The target is a bacterial alkylhydroperoxidase AhpD family core domain protein.

Target sequence: MAWNPKEIMKELQQNMKEVGEVRPEVQAFVEFTGKLMTPRALDLKTKELLCVAIAVYTKCEYCIVTHVYNALKAGATKDEIMEAALVATEFGGGPAVSHCVTLVNETIKEFAHEFKK

Starting minibinder: GNPFIDELRRVYADVARKYADELDDADRRRLRRFADEYIDAVEEYLERRGDDALSEAERDAIADNLENMLEYIVIGVRARKRLRNQ

Predicted structure:
Amino acid sequence: MAWNPKEIMKELQQNMKEVGEVRPEVQAFVEFTGKLMTPRALDLKTKELLCVAIAVYTKCEYCIVTHVYNALKAGATKDEIMEAALVATEFGGGPAVSHCVTLVNETIKEFAHEFKK
Amino acid sequence: GNPFIDELRRVYADVARKYADELDDADRRRLRRFADEYIDAVEEYLERRGDDALSEAERDAIADNLENMLEYIVIGVRARKRLRNQ
């Protein structure tokens, strides 16, 4: 199975922009997400890790790639991201494990080098 | 002043300037309100946790997120104008 995380992320970004240009509902959702992902009681890294777990549980490939990428960008380590993703298996079972060991892992491999210091 | 908060204010100013010709006064106020709420939340977080509570990576991500969200608001402005012109 060959996931292409770069293409998955690019497809989502391009289509969110395209549809958002004509649909105010999409723009309202993006604005809501921006407010939600603002650090308040929890910092941005923690919120992105929560999103990784939820994305795995809901089996949303676009969401998995996006939030693994964002977690890396916010300074999460590979181990932190995988552990957060694996929390989804508590309720999601085998399908959640499958996404953890494939798409989550492949997204980390694809993008981690962009954020090394 | 906190230099990171000053940086976030510059991000807002840069986006507002970049798209100035596309925004009426109501749109400018909406953009400003979003930025103020975002920046105030970050500032309050730092006040509770300390000025060093965010790594450089987290600060960069927060600034990038602000820029991206502000630009998405401009996309919404364009969309509403196109609907009115139909």
């Amino acid at each position: 199975m060959a996931w292409n995380p770069k293409e998955i992320m690019k497809e989502l970004q391009q289509n969110m922009k395209e549809v958002g240009e004509v649909r105010p509902e999409v723009q309202a959702f993006v604005e809501f997400t921006g407010k939600l992902m603002t650090p308040r009681a929890l910092d941005l890294k923690t919120k992105e890790l929560l999103c990784v777990a939820i994305a795995v549980y809901t089996k949303c490939e676009y969401c998995i790639v996006t939030h693994v990428y964002n977690a890396l960008k916010a300074g999460a380590t590979k181990d932190e991201i995988m552990e957060a993703a694996l929390v989804a298996t508590e309720f999601g079972g085998g399908p959640a494990v499958s996404h953890c060991v494939t798409l989550v892992n492949e997204t980390i491999k694809e993008f981690a080098h962009e954020f090394k210091k | 002043g906190n230099p990171f908060i000053d940086e976030l204010r510059r991000v807002y100013a840069d986006v507002a300037r970049k798209y100035a010709d596309e925004l009426d006064d109501a749109d400018r106020r909406r953009l400003r309100r979003f930025a103020d709420e975002y920046i105030d939340a970050v500032e309050e977080y730092l006040e509770r946790r300390g000025d060093d509570a965010l790594s450089e990576a987290e600060r960069d991500a927060i600034a990038d997120n602000l820029e991206n969200m502000l630009e998405y608001i401009v996309i919404g402005v364009r969309a509403r104008k196109r609907l009115r012109n139909q």

All structures and outcomes here are computed predictions, and none has been tested in the lab.

## Design 1: Leucine at 75

The first swap puts leucine in place of Ile75, on the binder's third helix. The model cannot place the starting binder reliably, so the isoleucine's contacts are unknown. The predicted effect is neutral, and the start remains the baseline, the design to beat. Leu75 rests against the target's Lys17, but that brings no clear advantage.

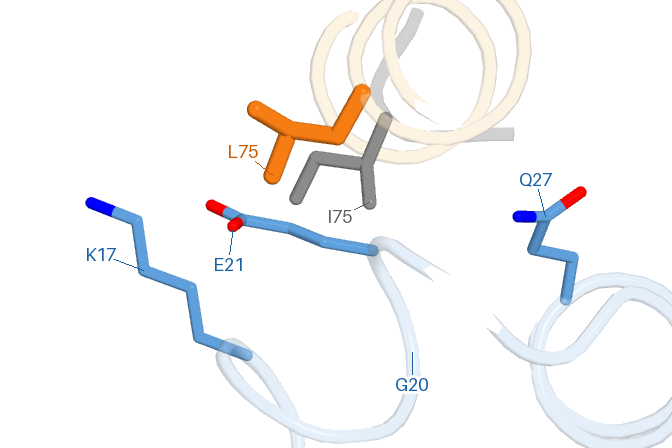
Leucine (orange) in place of Ile75 (gray), with target residues Lys17, Gly20, Glu21 and Gln27 in blue. In every panel, a dashed line is a polar contact in that particular model; a bond that most other predictions lack is treated as absent in the text.

## Design 2: Leucine at 72

On the same helix, leucine goes in place of Tyr72, whose partners are also unknown. This design underperforms in silico and is dropped. Its position on the target is still uncertain, so contacts cannot explain why.

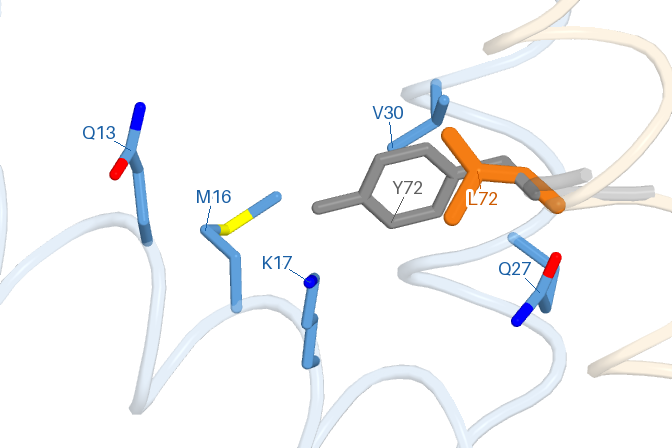
Leucine in place of Tyr72, with the target's Met16, Lys17 and Val30.

## Design 3: Tyrosine at 34

The binder's second helix gets tyrosine in place of Phe34, again with no reliable contacts beforehand. The design scores above the baseline and replaces it. The binder now settles into a defined position, with Tyr34 against the target's Lys35. A ring tipped with a hydroxyl may suit lysine's greasy stem and polar end.

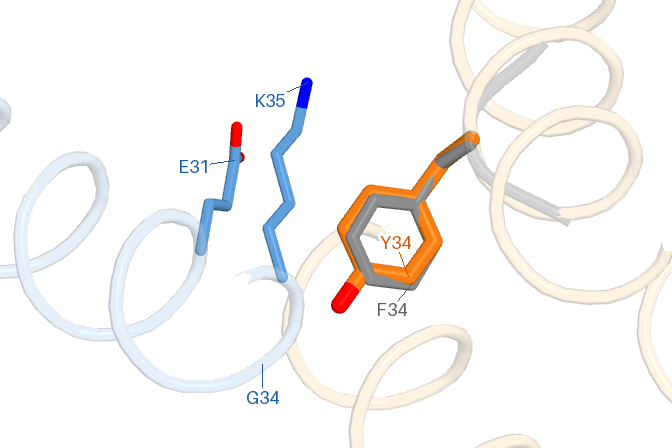
Tyrosine in place of Phe34, with the target's Glu31, Gly34 and Lys35.

## Design 4: Positions 30, 54 and 68

Three swaps come together: lysine in place of Arg30 (second helix), glutamate in place of Leu54 (a loop) and tyrosine in place of Asn68 (third helix). Arg30 forms a salt bridge with the target's Glu31, while Leu54 and Asn68 only graze its Asp43 and Lys73, respectively.

The set is predicted to be harmless but no help, so the baseline stays. Lys30 keeps the bridge, Glu54 finds no lasting partner and Tyr68 brushes the target's Val30. Elsewhere, the binder's Ala41 and Glu58 lose their packing against the target's Arg40 and Asp43.

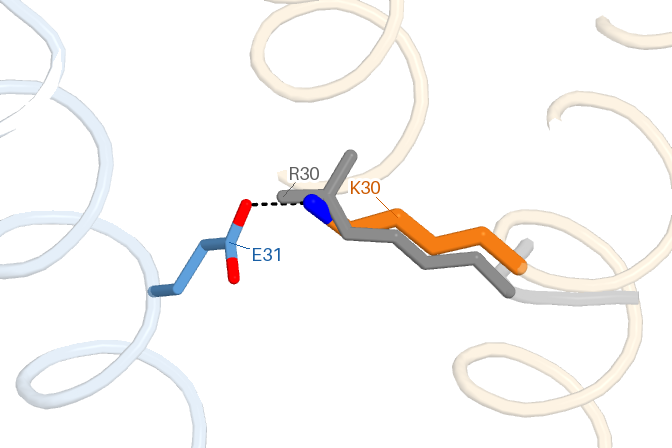
Lysine in place of Arg30, with the target's Glu31.

## Design 5: Positions 45 and 58

Histidine goes in place of Tyr45 (second helix), and arginine in place of Glu58 (third). Tyr45 lies against the target's Pro39 and Asp43, and Glu58 against its Lys45 and the similarly charged Asp43.

By the model, this design is less likely to bind, and it is discarded. The binder no longer docks reliably, even with a charge repulsion removed. Losing tyrosine's broad ring could be the cause, but either swap may be responsible.

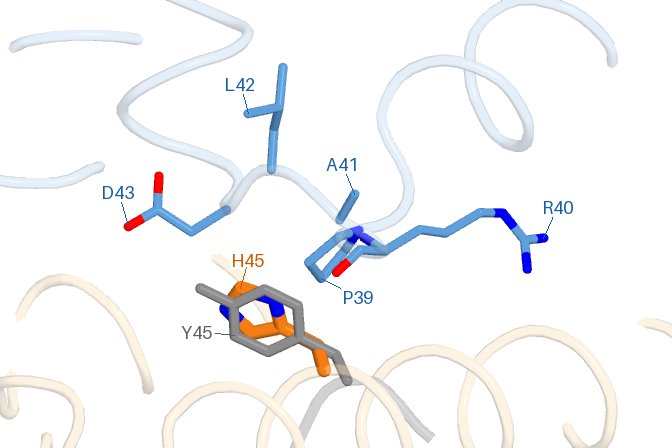
Histidine in place of Tyr45, with the target loop from Pro39 to Asp43.

## Design 6: Positions 41 and 75

Threonine in place of Ala41, on the second helix, joins leucine in place of Ile75. Ala41 touches the target's Arg40, and Ile75 its Glu21. The predicted effect is positive, and both swaps carry forward.

Thr41 reaches the target's Thr38 as well as Arg40, and Leu75 shifts to its Lys17. The binder's Asn65 gains a hydrogen bond to target Lys73, and its Arg82 a salt bridge to target Glu21, while its Tyr38 and Val42 lose loop contacts. Leucine's earlier neutral result points toward threonine, but that test used a different baseline.

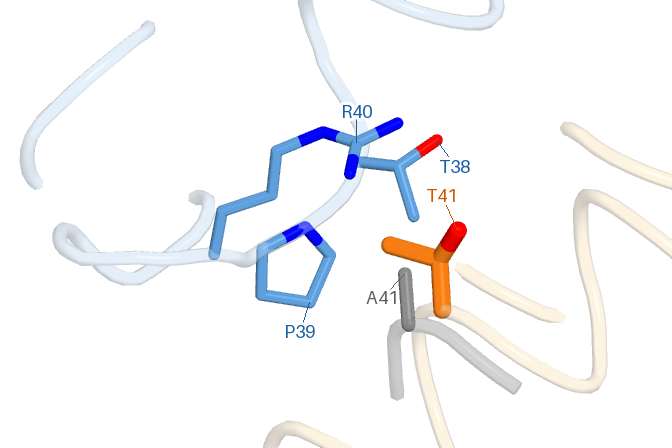
Threonine in place of Ala41, with the target's Thr38, Pro39 and Arg40.

## Design 7: Histidine at 12

The first helix takes histidine in place of Tyr12, which has no lasting contact with the target. The design scores level with the baseline and is not kept. His12 finds no partner either, probably because it sits away from the interface.

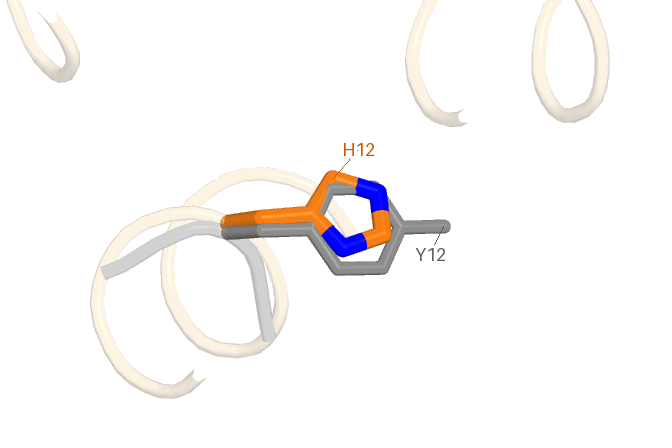
Histidine in place of Tyr12, with no target residue near enough to show.

## Design 8: Valine at 30

Next comes valine in place of Arg30, the salt bridge partner of the target's Glu31. The swap is predicted to be harmful, so arginine stays. Val30 makes no stable contact, though the binder's Arg80 gains a hydrogen bond to target Gln27. A short, greasy, branched side chain may fit this polar helical site poorly.

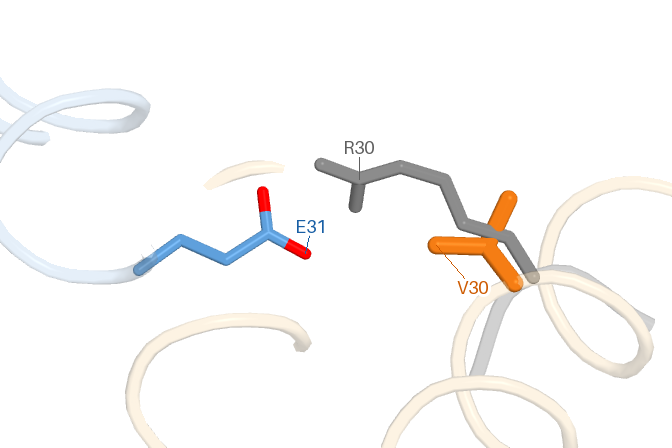
Valine in place of Arg30, with the target's Glu31.

## Design 9: Positions 30, 43 and 54

This design has glutamate in place of Arg30, alanine in place of Glu43 (also second helix) and valine in place of Leu54. Of the old residues, only Arg30 holds the target, through its salt bridge. The trio outperforms the baseline in silico and is adopted.

Glu30 puts a negative charge near the target's Glu31, while Ala43 and Val54 have no steady partners. The gains appear along the target's loop, where Thr38 regains contact with binder Tyr38, Arg40 hydrogen-bonds to binder Thr41, and Asp43 forms a salt bridge with binder Arg49. No single swap can take credit, but the old bridge appears dispensable.

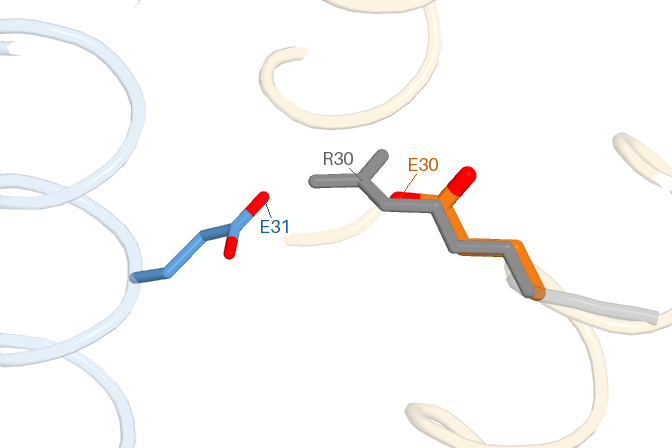
Glutamate in place of Arg30, with the target's Glu31.

## Design 10: Positions 31 and 48

The second helix receives methionine in place of Leu31, which has no steady target partner, and glutamate in place of Arg48, which hydrogen-bonds to the backbone of target Arg40. The pair is predicted to be helpful and enters the baseline.

Neither new residue holds the target. The binder's Arg49 takes over the backbone bond and gives up its salt bridge. Its Glu58 trades packing against target Leu44 for a hydrogen bond to the backbone of target Lys45, and its Tyr72 meets target Lys17. The benefit therefore looks indirect.

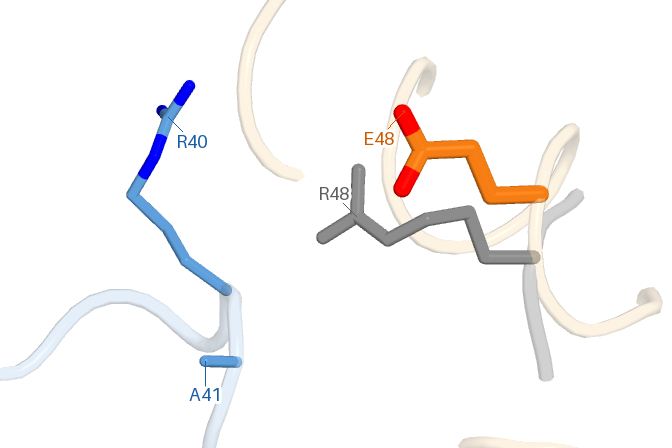
Glutamate in place of Arg48, with the target's Arg40 and Ala41.

## Design 11: Positions 57 and 82

The third helix gets lysine in place of Ala57 and proline in place of Arg82. Ala57 skims the target's Lys73, Ala74 and Gly75, and Arg82 leans on its Val22. The design scores far below the baseline and is dropped. No reliable docking position remains. Proline may break the helix, or lysine may crowd the target, and this design cannot separate the two.

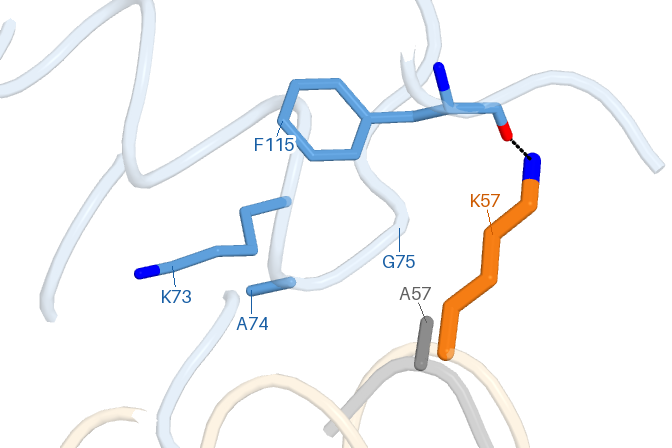
Lysine in place of Ala57, with the target's Lys73, Ala74, Gly75 and Phe115.

## Design 12: Alanine at 69

Alanine goes in place of Met69, a third-helix residue in faint contact with the target's Val30. The model finds this design more likely to bind, making it the new baseline. Ala69 is also in only faint contact with Val30, so the contacts offer no explanation. Perhaps a small, helix-friendly residue lets its neighbors settle more easily.

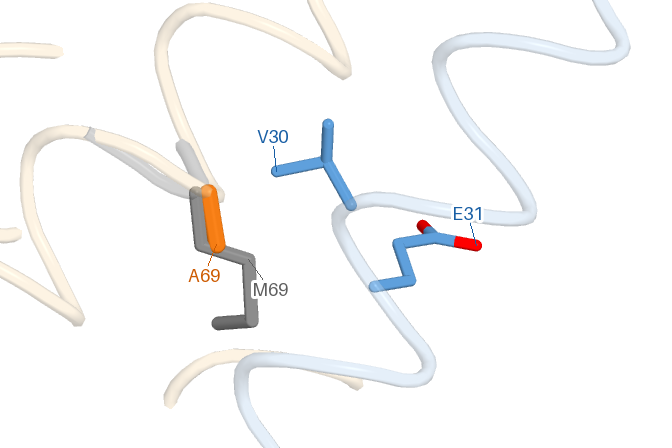
Alanine in place of Met69, with the target's Val30 and Glu31.

## Design 13: Phenylalanine at 72

Here phenylalanine stands in place of Tyr72, which now nestles among the target's Met16, Lys17, Val26 and Val30. The predicted effect is neutral, and tyrosine stays. Phe72 keeps the same partners, and the binder's Arg80 picks up target Pro24. On this largely hydrophobic patch, the hydroxyl seems optional.

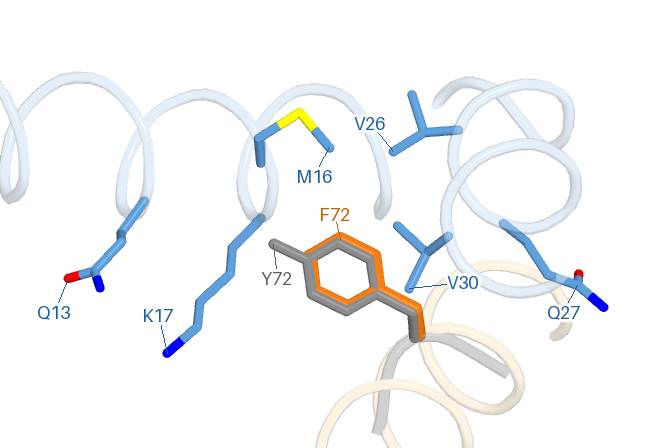
Phenylalanine in place of Tyr72, with the target's Met16, Lys17, Val26 and Val30.

## Design 14: Positions 72 and 82

Methionine goes in place of both Tyr72, on that same patch, and Arg82, beside the target's Val22. The design underperforms by a wide margin in silico and is set aside.

Met72 keeps the target's Val30 but otherwise shifts to its Gly20 and Gln27, while Met82 has no stable partner. The binder's Glu30 and Ile73 lose their hold on target Gln27, and its Leu75 leaves target Lys17. A flexible chain may anchor less well than a ring, consistent with the earlier leucine result at 72, though losing Arg82 could also matter.

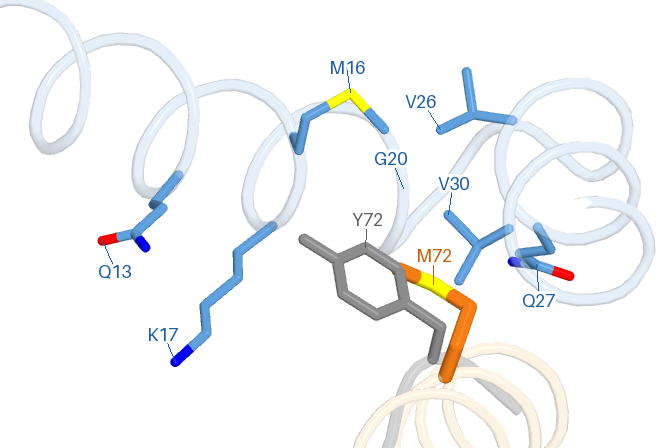
Methionine in place of Tyr72, with the target's Met16, Lys17, Gly20, Gln27 and Val30.

## Design 15: Glutamate at 79

The third helix takes glutamate in place of Ala79. The alanine tucks against the target's Val22, Arg23 and Pro24, and its backbone hydrogen-bonds to that of target Glu21. The predicted effect is strongly negative, so the baseline holds.

Glu79 retains only Val22. The binder's Tyr72 also loses target Lys17 and Val26, and its Glu30 loses the bond to target Gln27. The chains probably approach too closely here for a long, charged side chain.

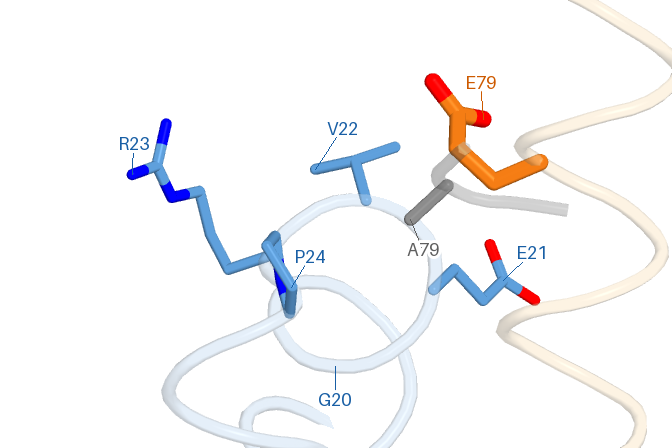
Glutamate in place of Ala79, with target residues Gly20 through Pro24.

## Design 16: Proline at 41

This swap puts proline in place of Thr41, which touches the target's Thr38 and Arg40 and hydrogen-bonds to the latter. By the model, the result is far less likely to bind, and threonine stays.

Pro41 keeps only the packing against Arg40. The binder's Tyr38 and Val42 gain contacts, but its Glu30, Tyr72 and Ile73 lose ones around the target's Val26 and Gln27. Proline cannot donate a hydrogen bond and may kink the helix, which could explain such distant changes.

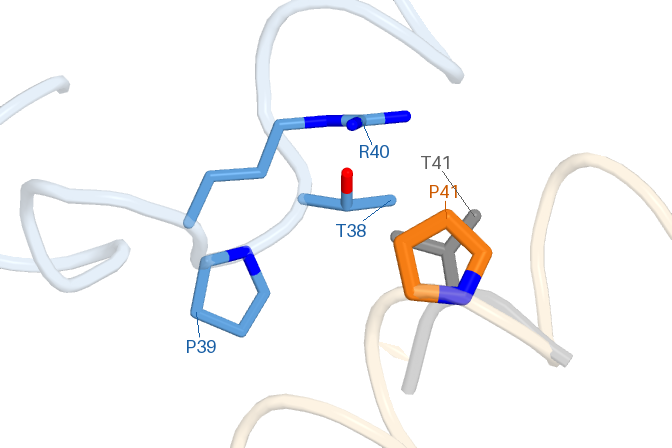
Proline in place of Thr41, with the target's Thr38, Pro39 and Arg40.

## What this target wants

The best overall is design 12, which scores far above the start in silico. It carries Glu30, Met31, Tyr34, Thr41, Ala43, Glu48, Val54, Ala69 and Leu75, and its interface is predicted with confidence.

Final sequence: GNPFIDELRRVYADVARKYADELDDADRREMRRYADEYIDTVAEYLEERGDDAVSEAERDAIADNLENALEYIVLGVRARKRLRNQ

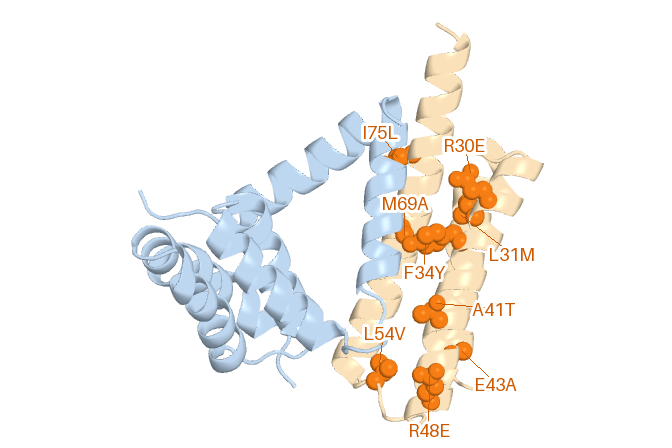
The final complex, with the target in pale blue, the binder in pale orange and side chains changed from the start as orange spheres.

The predictions favor a binder that grips with its second and third helices. On the third, they favor an aromatic ring at 72 for the target's patch around Met16, Val26 and Val30, and small residues at 69 and 79. Charged pairs flank these, joining binder Asp64 to target Lys73 and binder Arg78 to target Glu21.

On the second helix, they favor tyrosine at 34 against the target's Glu31 and Lys35, with binder Glu37 pairing with that lysine. The target's loop from Thr38 to Arg40 is held by a small hydrogen-bonding residue at 41, a broad ring at 45 and arginine at 49. Position 30 seems to prefer a long polar side chain of either charge.

The predictions argue against proline in either helix, valine at 30, a long charged residue at 79 and giving up the ring at 72.